# Fitting an antibody to the mixed surface of a MerR family regulator

A surface that mixes charge with grease is an awkward thing to bind. At this site on a bacterial MerR family transcriptional regulator, acidic and basic side chains lie among small nonpolar ones. A binder has to cover the nonpolar parts while giving the charged groups partners to replace the water they lose.

The target sequence: MKTIDLQAFLLDSRIERVVLERWIARRWVLSIDDDGQPVLTDADAARACFIRDLTRDFGVNDEGIDLVLHLVDQLHGLRRMLADVRVQLDTVSPGQRDSTG

The starting antibody Fv: VH: EVQLQESGPSLVKPSQTLSLTCSVTGDSVSSRAWSWIRKFPGNKLEYMGYISSKGFTGYHPSLKSRISITRDTSKNQYYLQLNSVTTEDTATYYCARNNLDYWGQGTSVTVSS VL: DIVLTQSPATLSVTPGDSVSLSCRASQSINKYLHWYQQKSHESPRLLIKYASTLHSGIPSRFSGSGSGTDFTLSINSVETEDFGMYFCQQDYGELFTFGGGTKLEIK

The predicted pose of the binder on its target:
């Protein structure tokens, strides 16, 4: 987990601070509070840029953003579940005995 | 250590273009955002604008029609151009790193006939 | 524009006094308020970032407090080297603004 330089990120992404604060308040972007200042990871920054692109490039309204983010989060959750199932299948003990009565 | 130094003319005639250079050592112009600030007679500071690490710019609305901030990453320099100057542009001009933690020494520019 | 109003305009003290300088913002800026010192013929020097965080290399006699709209820079036991101009600056917006400054001078 890497934290980012927030001010530099806002300038590079052209996201205004008040807009990011609104997204955090709506729980569209997660952050860790450090002495009243939000701390964002690389993943949080990528998510903010995704929301920016949806609004700026595709004109998606707030309700649409909320829907898209929920669907993306569900997709990531399902992918993690599938990955965990695959790991469990790959790690089945070779010495596991047939039914023991 | 990061050091910034402004260079350019100290006297510019009205209606001409003011051009200043900021030379940066100890840091890379391409890795950070950089700013121009000016201090008017009477100790009033004005943030003029910035250039981001990706090359995006933002300018004070009152200057937007006549200001340009650019950079040359191969020379590790960034530049201020202010067109159509008037006597109201007389000020000390500073370059600074975007967090305003490192400043140049400042260069005094007078606009007069 | 986010306007920063500093008071007082001038503060006359003797070395050893403790002082407080005020900065008021025209709208809430959370903790995105920074303090600078500028001595004659020098560039501004960052003292306090994010309202209360002391910048590296700055003496501990400097401290900052506040959030929202009301901010204070405090200097505990002023030293002769502390005289000069003090500015607040906000980076809440994309484009920063500065306060009008407080001159700290010897009584």
């Amino acid at each position: 987990m890497k934290t980012i330089d927030l001010q530099a990120f806002l300038l590079d992404s052209r996201i205004e601070r008040v807009v990011l604060e609104r997204w955090i308040a709506r729980r569209w972007v997660l952050s860790i509070d450090d002495d009243g200042q939000p701390v964002l990871t690389d993943a949080d920054a990528a998510r903010a840029c995704f929301i920016r692109d949806l609004t700026r490039d595709f004109g998606v309204n707030d309700e649409g953003i909320d829907l898209v983010l929920h669907l993306v989060d569900q997709l990531h959750g399902l992918r993690r579940m599938l990955a965990d199932v695959r790991v469990q299948l790959d790690t089945v003990s070779p010495g596991q005995r047939d039914s023991t009565g | 250590e990061v050091q910034l130094q402004e260079s350019g003319p100290s006297l510019v005639k009205p209606s001409q273009t003011l051009s200043l250079t900021c030379s940066v050592t100890g840091d890379s112009v391409s890795s950070r955002a950089w700013s121009w600030i000016r201090k008017f007679p009477g100790n009033k500071l004005e943030y003029m604008g910035y250039i981001s690490s990706k090359g995006f710019t933002g300018y004070h609305p009152s200057l937007k029609s006549r200001i340009s901030i650019t950079r040359d990453t191969s020379k590790n320099q960034y530049y201020l151009q202010l067109n159509s100057v008037t006597t109201e542009d007389t000020a000390t001009y500073y370059c600074a790193r975007n967090n305003l933690d490192y400043w140049g020494q400042g260069t005094s520019v007078t606009v007069s006939s | 524009d986010i306007v920063l109003t500093q008071s007082p305009a001038t503060l006359s003290v003797t070395p050893g006094d403790s002082v407080s300088l005020s900065c008021r913002a025209s709208q809430s800026i959370n903790k995105y308020l920074h303090w600078y010192q500028q001595k004659s013929h020098e560039s501004p020097r960052l003292l306090i970032k994010y309202a209360s965080t002391l910048h590296s290399g700055i003496p501990s006699r400097f401290s900052g407090s506040g959030s929202g709209t009301d901010f204070t820079l405090s200097i505990n036991s002023v030293e002769t080297e502390d005289f000069g101009m003090y500015f607040c600056q906000q980076d809440y917006g994309e484009l920063f603004t500065f306060g009008g400054g407080t001159k700290l001078e010897i009584k």

Every structure and outcome here is a model's prediction, presumably sensible but never measured. Numbering is sequential along each chain. Antibody residues are marked VH or VL, and unmarked residues belong to the target.

In the starting model, CDR-H2 meets the helical residues Leu11 and Asp12 and the loop residue Arg14. VL covers Gln7, Arg17, Val18 and Glu21, also helical, and reaches Gln37 on a strand. A script picks the edits, and each design is built on the running best and compared with it.

## VH N98D

What happens when an amide in CDR-H3 becomes an acid?

Prediction: N98D is a far poorer predicted binder. VH Asn98 only grazes Gln7, Ala8 and Leu11, yet with aspartate the model finds no reliable pose. These neighbours offer no positive charge, so burying a carboxylate may be costly. The starting design remains the running best.

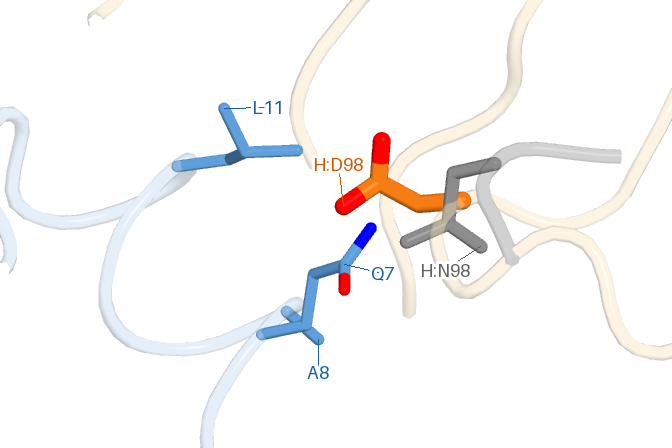
VH N98D near Gln7, Ala8 and Leu11, with the old side chain gray, the new one orange and target residues blue. Here and below, any dashes link polar atoms that lie close in one sampled model; the discussion ignores those that don't recur across predictions.

## VL Y50S

How does a serine fare in place of this CDR-L2 tyrosine?

Prediction: The modelled interface improves, and Y50S enters the running best. VL Tyr50 rests against Gln37, whereas serine hardly reaches it. VL Tyr32 now packs against Gln37, suggesting that the smaller residue makes room for it. VH Ser52 loses its packing against Asp12.

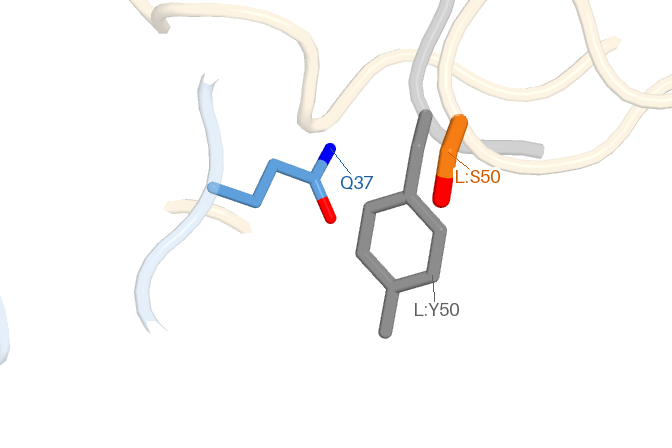
VL Y50S beside Gln37.

## VH S53R

What does an arginine do in CDR-H2?

Prediction: Predicted affinity is essentially unchanged. VH Ser53 hydrogen-bonds to Asp12 through both backbone and side chain. Arginine keeps the backbone bond, forms a salt bridge and packs against Ala8 and Asp12. Desolvating a long, flexible side chain may cancel those gains. The edit is set aside.

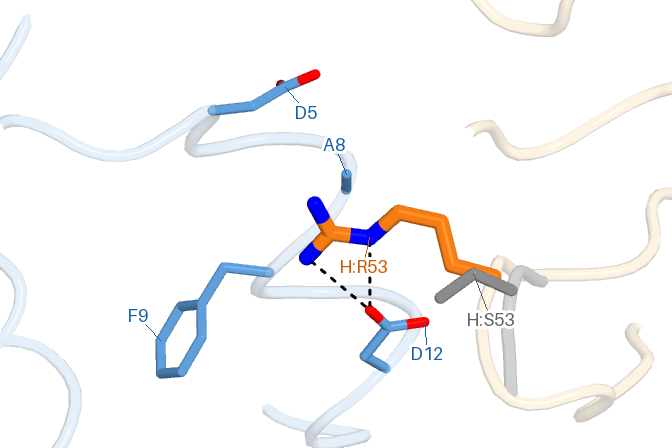
VH S53R with Asp5, Ala8, Phe9 and Asp12.

## VH S53K and VL Y92D

What about a lysine in CDR-H2 with an aspartate in CDR-L3?

Prediction: Predicted affinity decreases sharply, and both edits are dropped. VL Tyr92 normally packs against Arg17 and Glu21, hydrogen-bonding to Glu21 and, through its backbone, to Arg17. Aspartate could repel Glu21, while lysine replaces the VH serine that bonds to Asp12. No convincing pose emerges, and this design cannot separate the two effects.

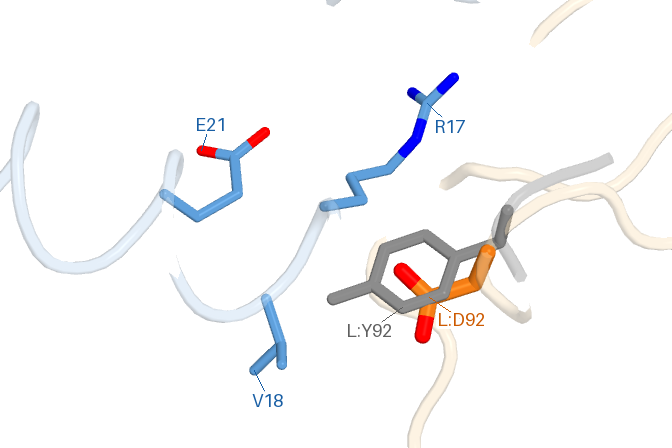
VL Y92D with Arg17, Val18 and Glu21.

## VL Y92S and VL F96W

Can CDR-L3 shrink at one position and grow at another?

Prediction: The pair is predicted to impair binding severely and is discarded. Serine lacks the reach of VL Tyr92 across Arg17 and Glu21, and tryptophan may crowd the spot where VL Phe96 meets Gln7. The complex cannot be placed with confidence, so either could be responsible.

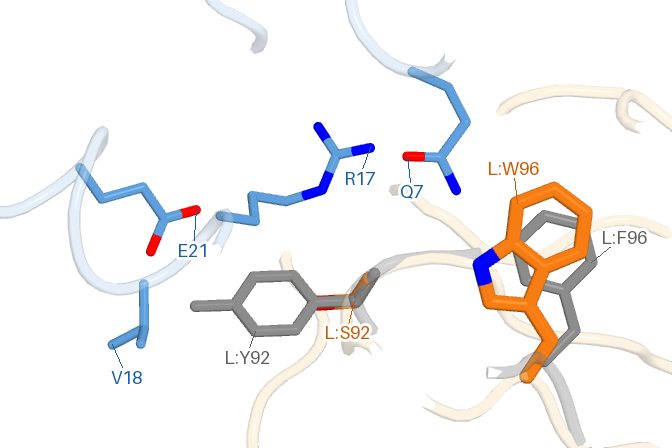
VL Y92S and F96W, laid onto the earlier design's pose, with Gln7, Arg17, Val18 and Glu21.

## VH K54L and VL Y92D

How does the CDR-L3 aspartate behave alongside a leucine in CDR-H2?

Prediction: Predicted affinity is much lower, so neither edit stays. VH Lys54 lies against Asp12 and offers it a backbone hydrogen bond. Leucine could keep that bond but removes a positive charge near the acid. Again there is no dependable pose, which casts suspicion on the shared edit, VL Y92D.

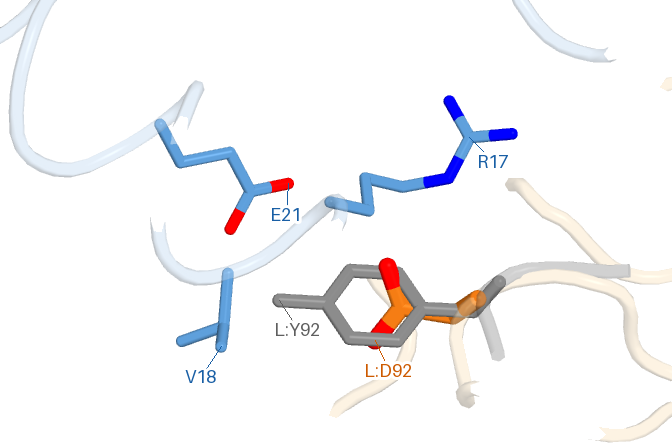
VL Y92D, laid onto the earlier design's pose, with Arg17, Val18 and Glu21.

## VH A33P and VH S53R

What if a proline in CDR-H1 accompanies the CDR-H2 arginine?

Prediction: This is a better predicted binder, and both edits join the running best. VH Ala33 only brushes Leu11, while proline packs against Ala8 and Leu11, a natural match for its nonpolar ring. VH Arg53 again contacts Ala8 and forms a salt bridge with Asp12. Since S53R alone is neutral, the gain presumably comes from proline or from the two together.

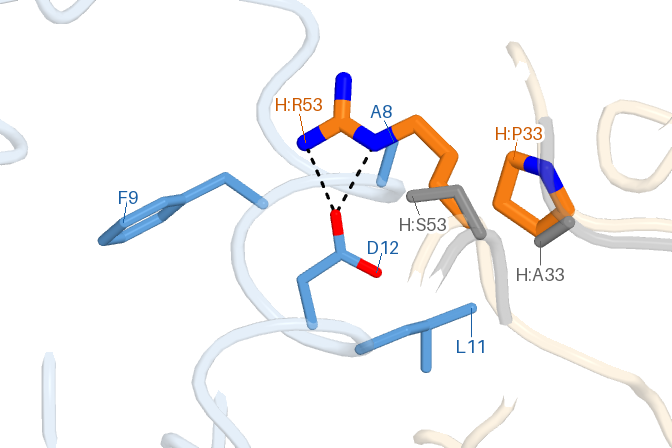
VH A33P and S53R with Ala8, Phe9, Leu11 and Asp12.

## VH R53F and VL Y32S

What follows from adding a ring to CDR-H2 and removing one from CDR-L1?

Prediction: The modelled interface deteriorates badly, and the pair is rejected. VH Phe53 keeps the backbone bond and packing with Asp12 but loses the salt bridge and the Ala8 contact. VL Ser32 still hydrogen-bonds to Arg17, without tyrosine's packing against Arg17 and Gln37.

VL Asp91 and VL Tyr92 also lose their backbone bonds to Arg17. New contacts, from VL Asn30 to Glu21 and VL Lys31 to Gln37, evidently fall short of compensating. Either edit could drive the loss.

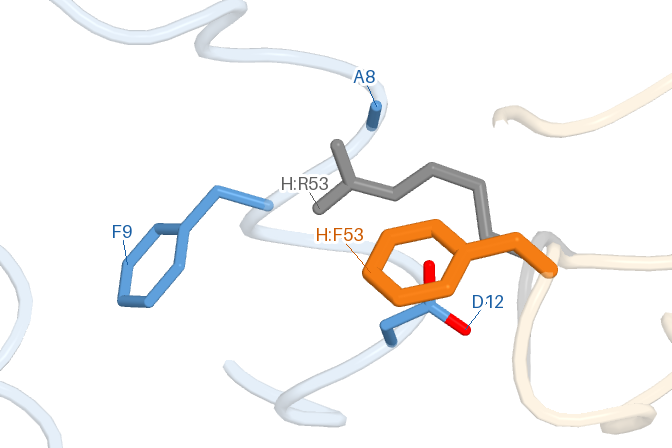
VH R53F with Ala8, Phe9 and Asp12.

## VH F56Y

Does an extra hydroxyl on this CDR-H2 ring matter?

Prediction: Predicted affinity holds steady, and VH Phe56 stays. Both rings pack against Asp12 and Arg14, and the hydroxyl finds no hydrogen bond to the target. The shared ring appears to do the work.

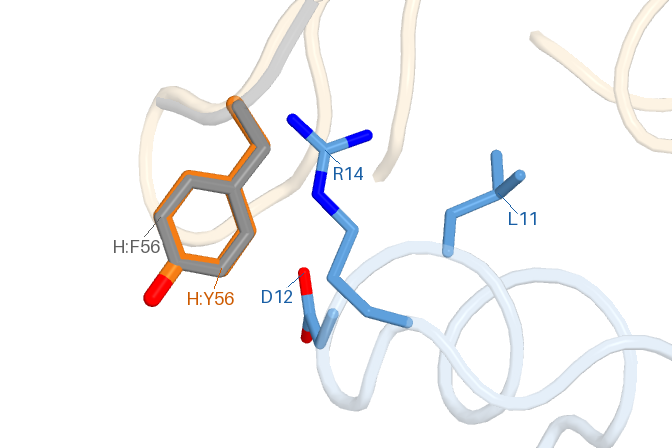
VH F56Y with Leu11, Asp12 and Arg14.

## VH Y50F and VL Y92F

What happens when two tyrosines lose their hydroxyls?

Prediction: Predicted affinity falls steeply, and neither edit is kept. The model settles on no trustworthy pose. Phenylalanine could in principle pack against Leu11 as VH Tyr50 does, but it cannot reproduce the side-chain bond from VL Tyr92 to Glu21. That makes the VL edit a plausible cause, though it is not isolated.

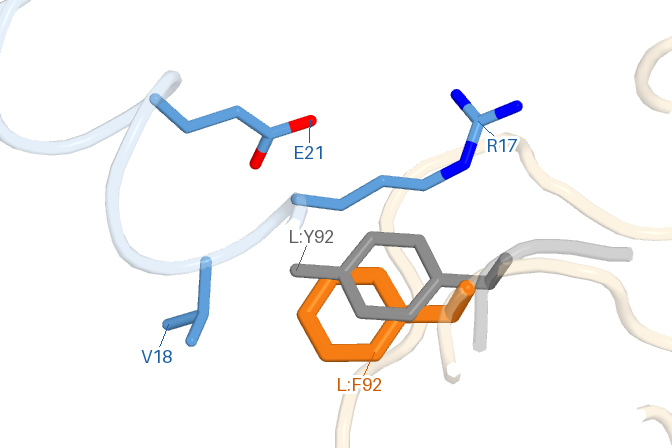
VL Y92F with Arg17, Val18 and Glu21.

## VL Y92L

Can leucine stand in for the CDR-L3 tyrosine?

Prediction: Y92L is a poorer predicted binder and is left behind. Leucine packs against Val18 but loses tyrosine's contacts with Arg17 and Glu21. VL Tyr32 gives up its hydrogen bond to Arg17 and engages Glu21, while VH Arg32 gains a salt bridge with Asp5. Nonpolar bulk seems enough to hold a pose, but an incomplete substitute.

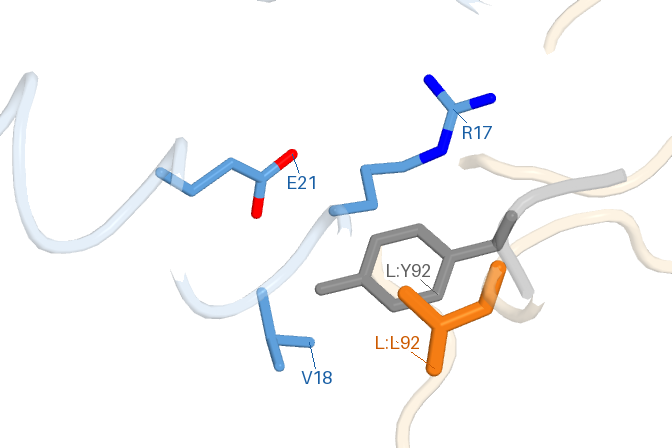
VL Y92L with Arg17, Val18 and Glu21.

## VL Y92D

What does the aspartate do on its own?

Prediction: Y92D is predicted to impair binding heavily and is not retained. No credible pose remains. A short acid probably forfeits the ring's packing against Arg17 and turns a hydrogen bond with Glu21 into repulsion. This edit could account for both earlier losses that include it, leaving VH S53K and K54L unjudged.

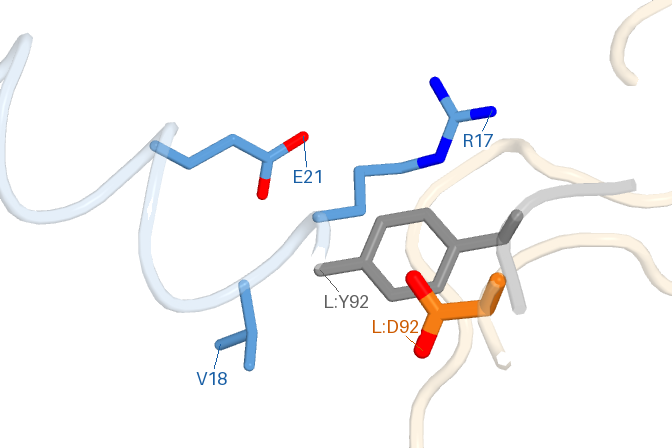
VL Y92D with Arg17, Val18 and Glu21.

## VH F56Y and VL F96L

How does the CDR-H2 tyrosine combine with a leucine in CDR-L3?

Prediction: The modelled interface is about as good as before, so the running best stands. VH Tyr56 preserves the packing against Asp12 and Arg14. VL Leu96 makes only glancing contact with Gln7, where phenylalanine packs, hinting that this contact contributes little.

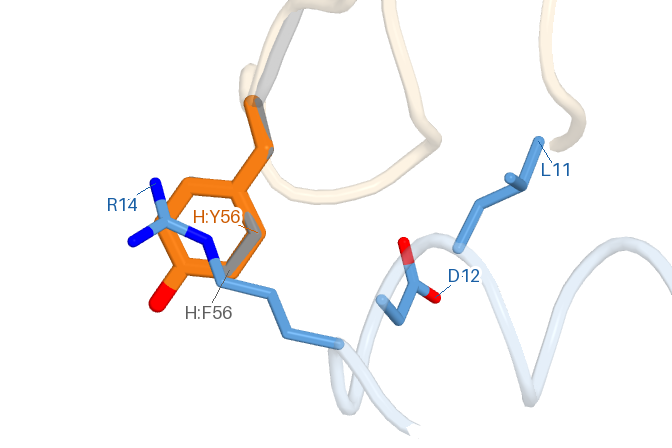
VH F56Y with Leu11, Asp12 and Arg14.

## VL Y32Q and VL S52F

What do glutamine in CDR-L1 and phenylalanine in CDR-L2 bring?

Prediction: Predicted affinity stays level, and neither is adopted. VL Gln32 keeps tyrosine's packing against Arg17, loses the hydrogen bond to it, and bonds to Gln37 instead of packing there. VL Asn30 gains a hydrogen bond to Glu21. VL Ser52 scarcely meets Asp35, and phenylalanine makes no lasting target contact.

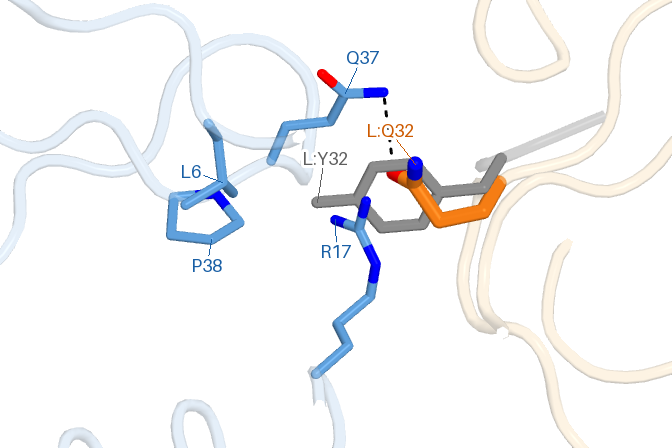
VL Y32Q with Leu6, Arg17, Gln37 and Pro38.

## VL Y32L

And with leucine at that CDR-L1 position?

Prediction: Y32L is a comparable predicted binder, and VL Tyr32 remains. Leucine packs against Arg17 and Gln37 without the hydrogen bond to Arg17, and VL Asn30 again bonds to Glu21. Tyrosine, glutamine and leucine all pack against Arg17, while serine does not. Reach may therefore matter more than that hydrogen bond, although serine appears only alongside another edit.

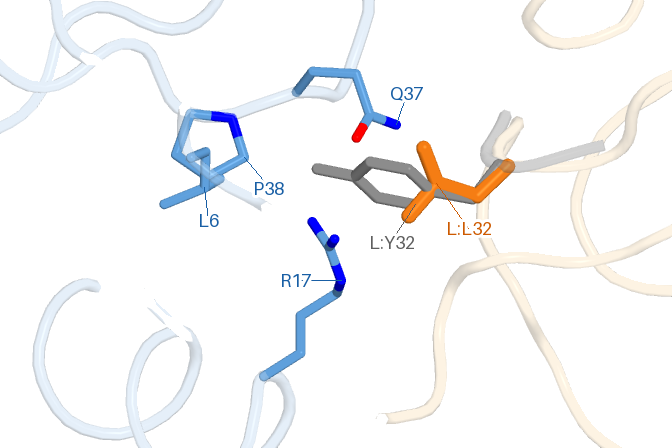
VL Y32L with Leu6, Arg17, Gln37 and Pro38.

## VH Y50T and VH F56Q

Can polar side chains replace two rings in CDR-H2?

Prediction: The modelled interface deteriorates drastically, and the edits are abandoned. VH Tyr50 covers Leu11, and VH Phe56 lies against Asp12 and Arg14. With threonine and glutamine the pose becomes uncertain, perhaps because those broad packing surfaces are gone. Their separate contributions are unknown.

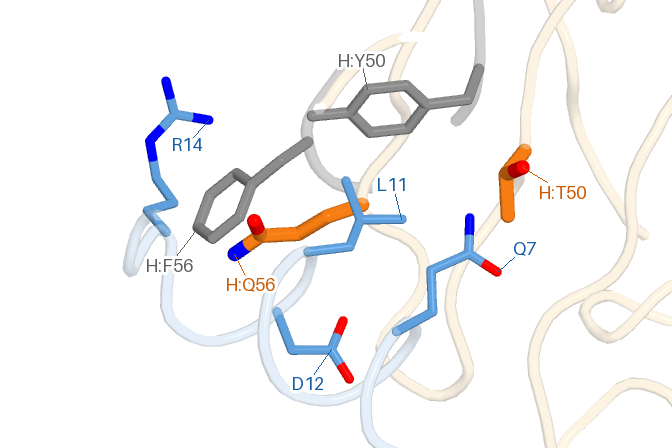
VH Y50T and F56Q with Gln7, Leu11, Asp12 and Arg14.

## VL D91S

What happens when an acid in CDR-L3 becomes a serine?

Prediction: Predicted affinity increases, and D91S is carried into the running best. Both residues hydrogen-bond to Arg17 through the backbone, so the contacts do not explain the gain. One guess is that the loop benefits from shedding a charge that has no partner on the target.

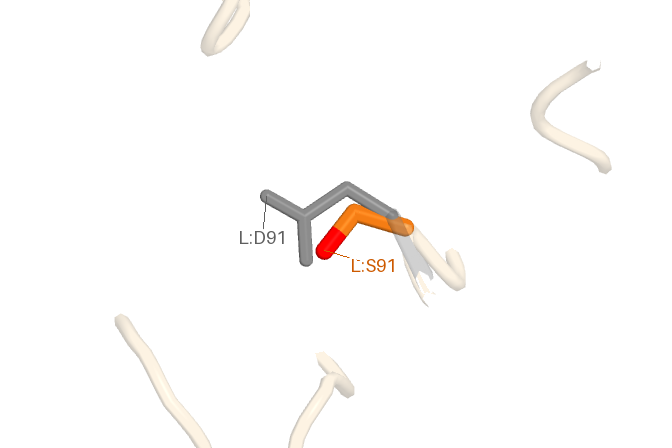
VL D91S, with no target residue close enough to be drawn.

## VL F96L

How does the CDR-L3 leucine fare by itself?

Prediction: Predicted affinity shows no clear change, and VL Phe96 is kept. Leucine again trades packing against Gln7 for a faint touch, supporting the idea that a full ring is optional here.

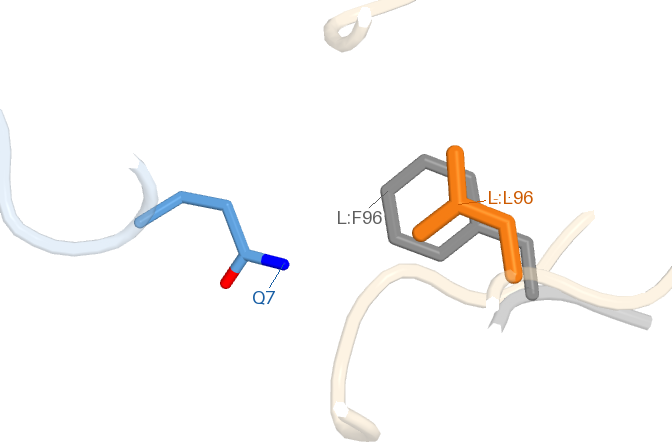
VL F96L beside Gln7.

## The resulting design

The best design overall carries VH A33P, VH S53R, VL Y50S and VL D91S. It is a far better predicted binder than the start, with moderate confidence in the modelled interface. At the edge of that interface, VL Asn30 hydrogen-bonds to the Gly36 backbone and VL Lys31 forms a salt bridge with Asp35.

Its sequence: VH: EVQLQESGPSLVKPSQTLSLTCSVTGDSVSSRPWSWIRKFPGNKLEYMGYISRKGFTGYHPSLKSRISITRDTSKNQYYLQLNSVTTEDTATYYCARNNLDYWGQGTSVTVSS VL: DIVLTQSPATLSVTPGDSVSLSCRASQSINKYLHWYQQKSHESPRLLIKSASTLHSGIPSRFSGSGSGTDFTLSINSVETEDFGMYFCQQSYGELFTFGGGTKLEIK

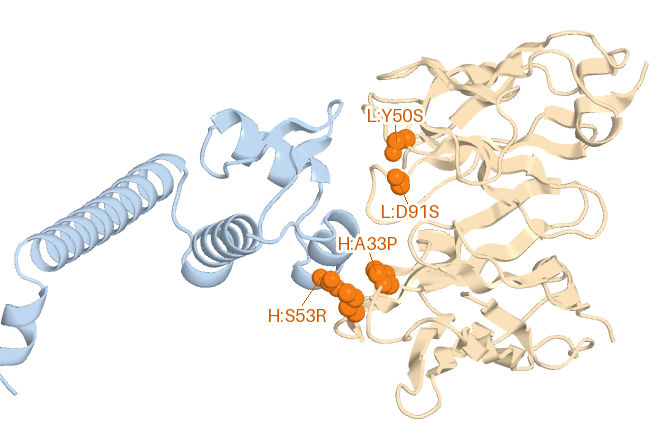
The whole final complex, with the target pale blue, the binder pale orange and side chains that differ from the start as orange spheres.

## What this target wants from a binder

Around Ala8, Leu11 and Asp12, the predictions favor nonpolar cover beside polar partners for the acid. VH Pro33 and VH Tyr50 cover Leu11, while VH Ser52, VH Arg53 and the VH Lys54 backbone bond to Asp12. The arginine is favored only in company with the proline. Either phenylalanine or tyrosine suits VH 56, against Asp12 and Arg14.

Around Arg17 and Glu21, they favor tyrosine at VL 92, which supplies both packing and hydrogen bonding. VL 32 accepts several side chains long enough to lie against Arg17, and VL 96 accepts phenylalanine or leucine. Serine is preferred to tyrosine at VL 50 and to aspartate at VL 91.

The predictions argue against aspartate at VH 98 or VL 92, against leucine at VL 92, and against removing the rings at VH 50 and VH 56 together.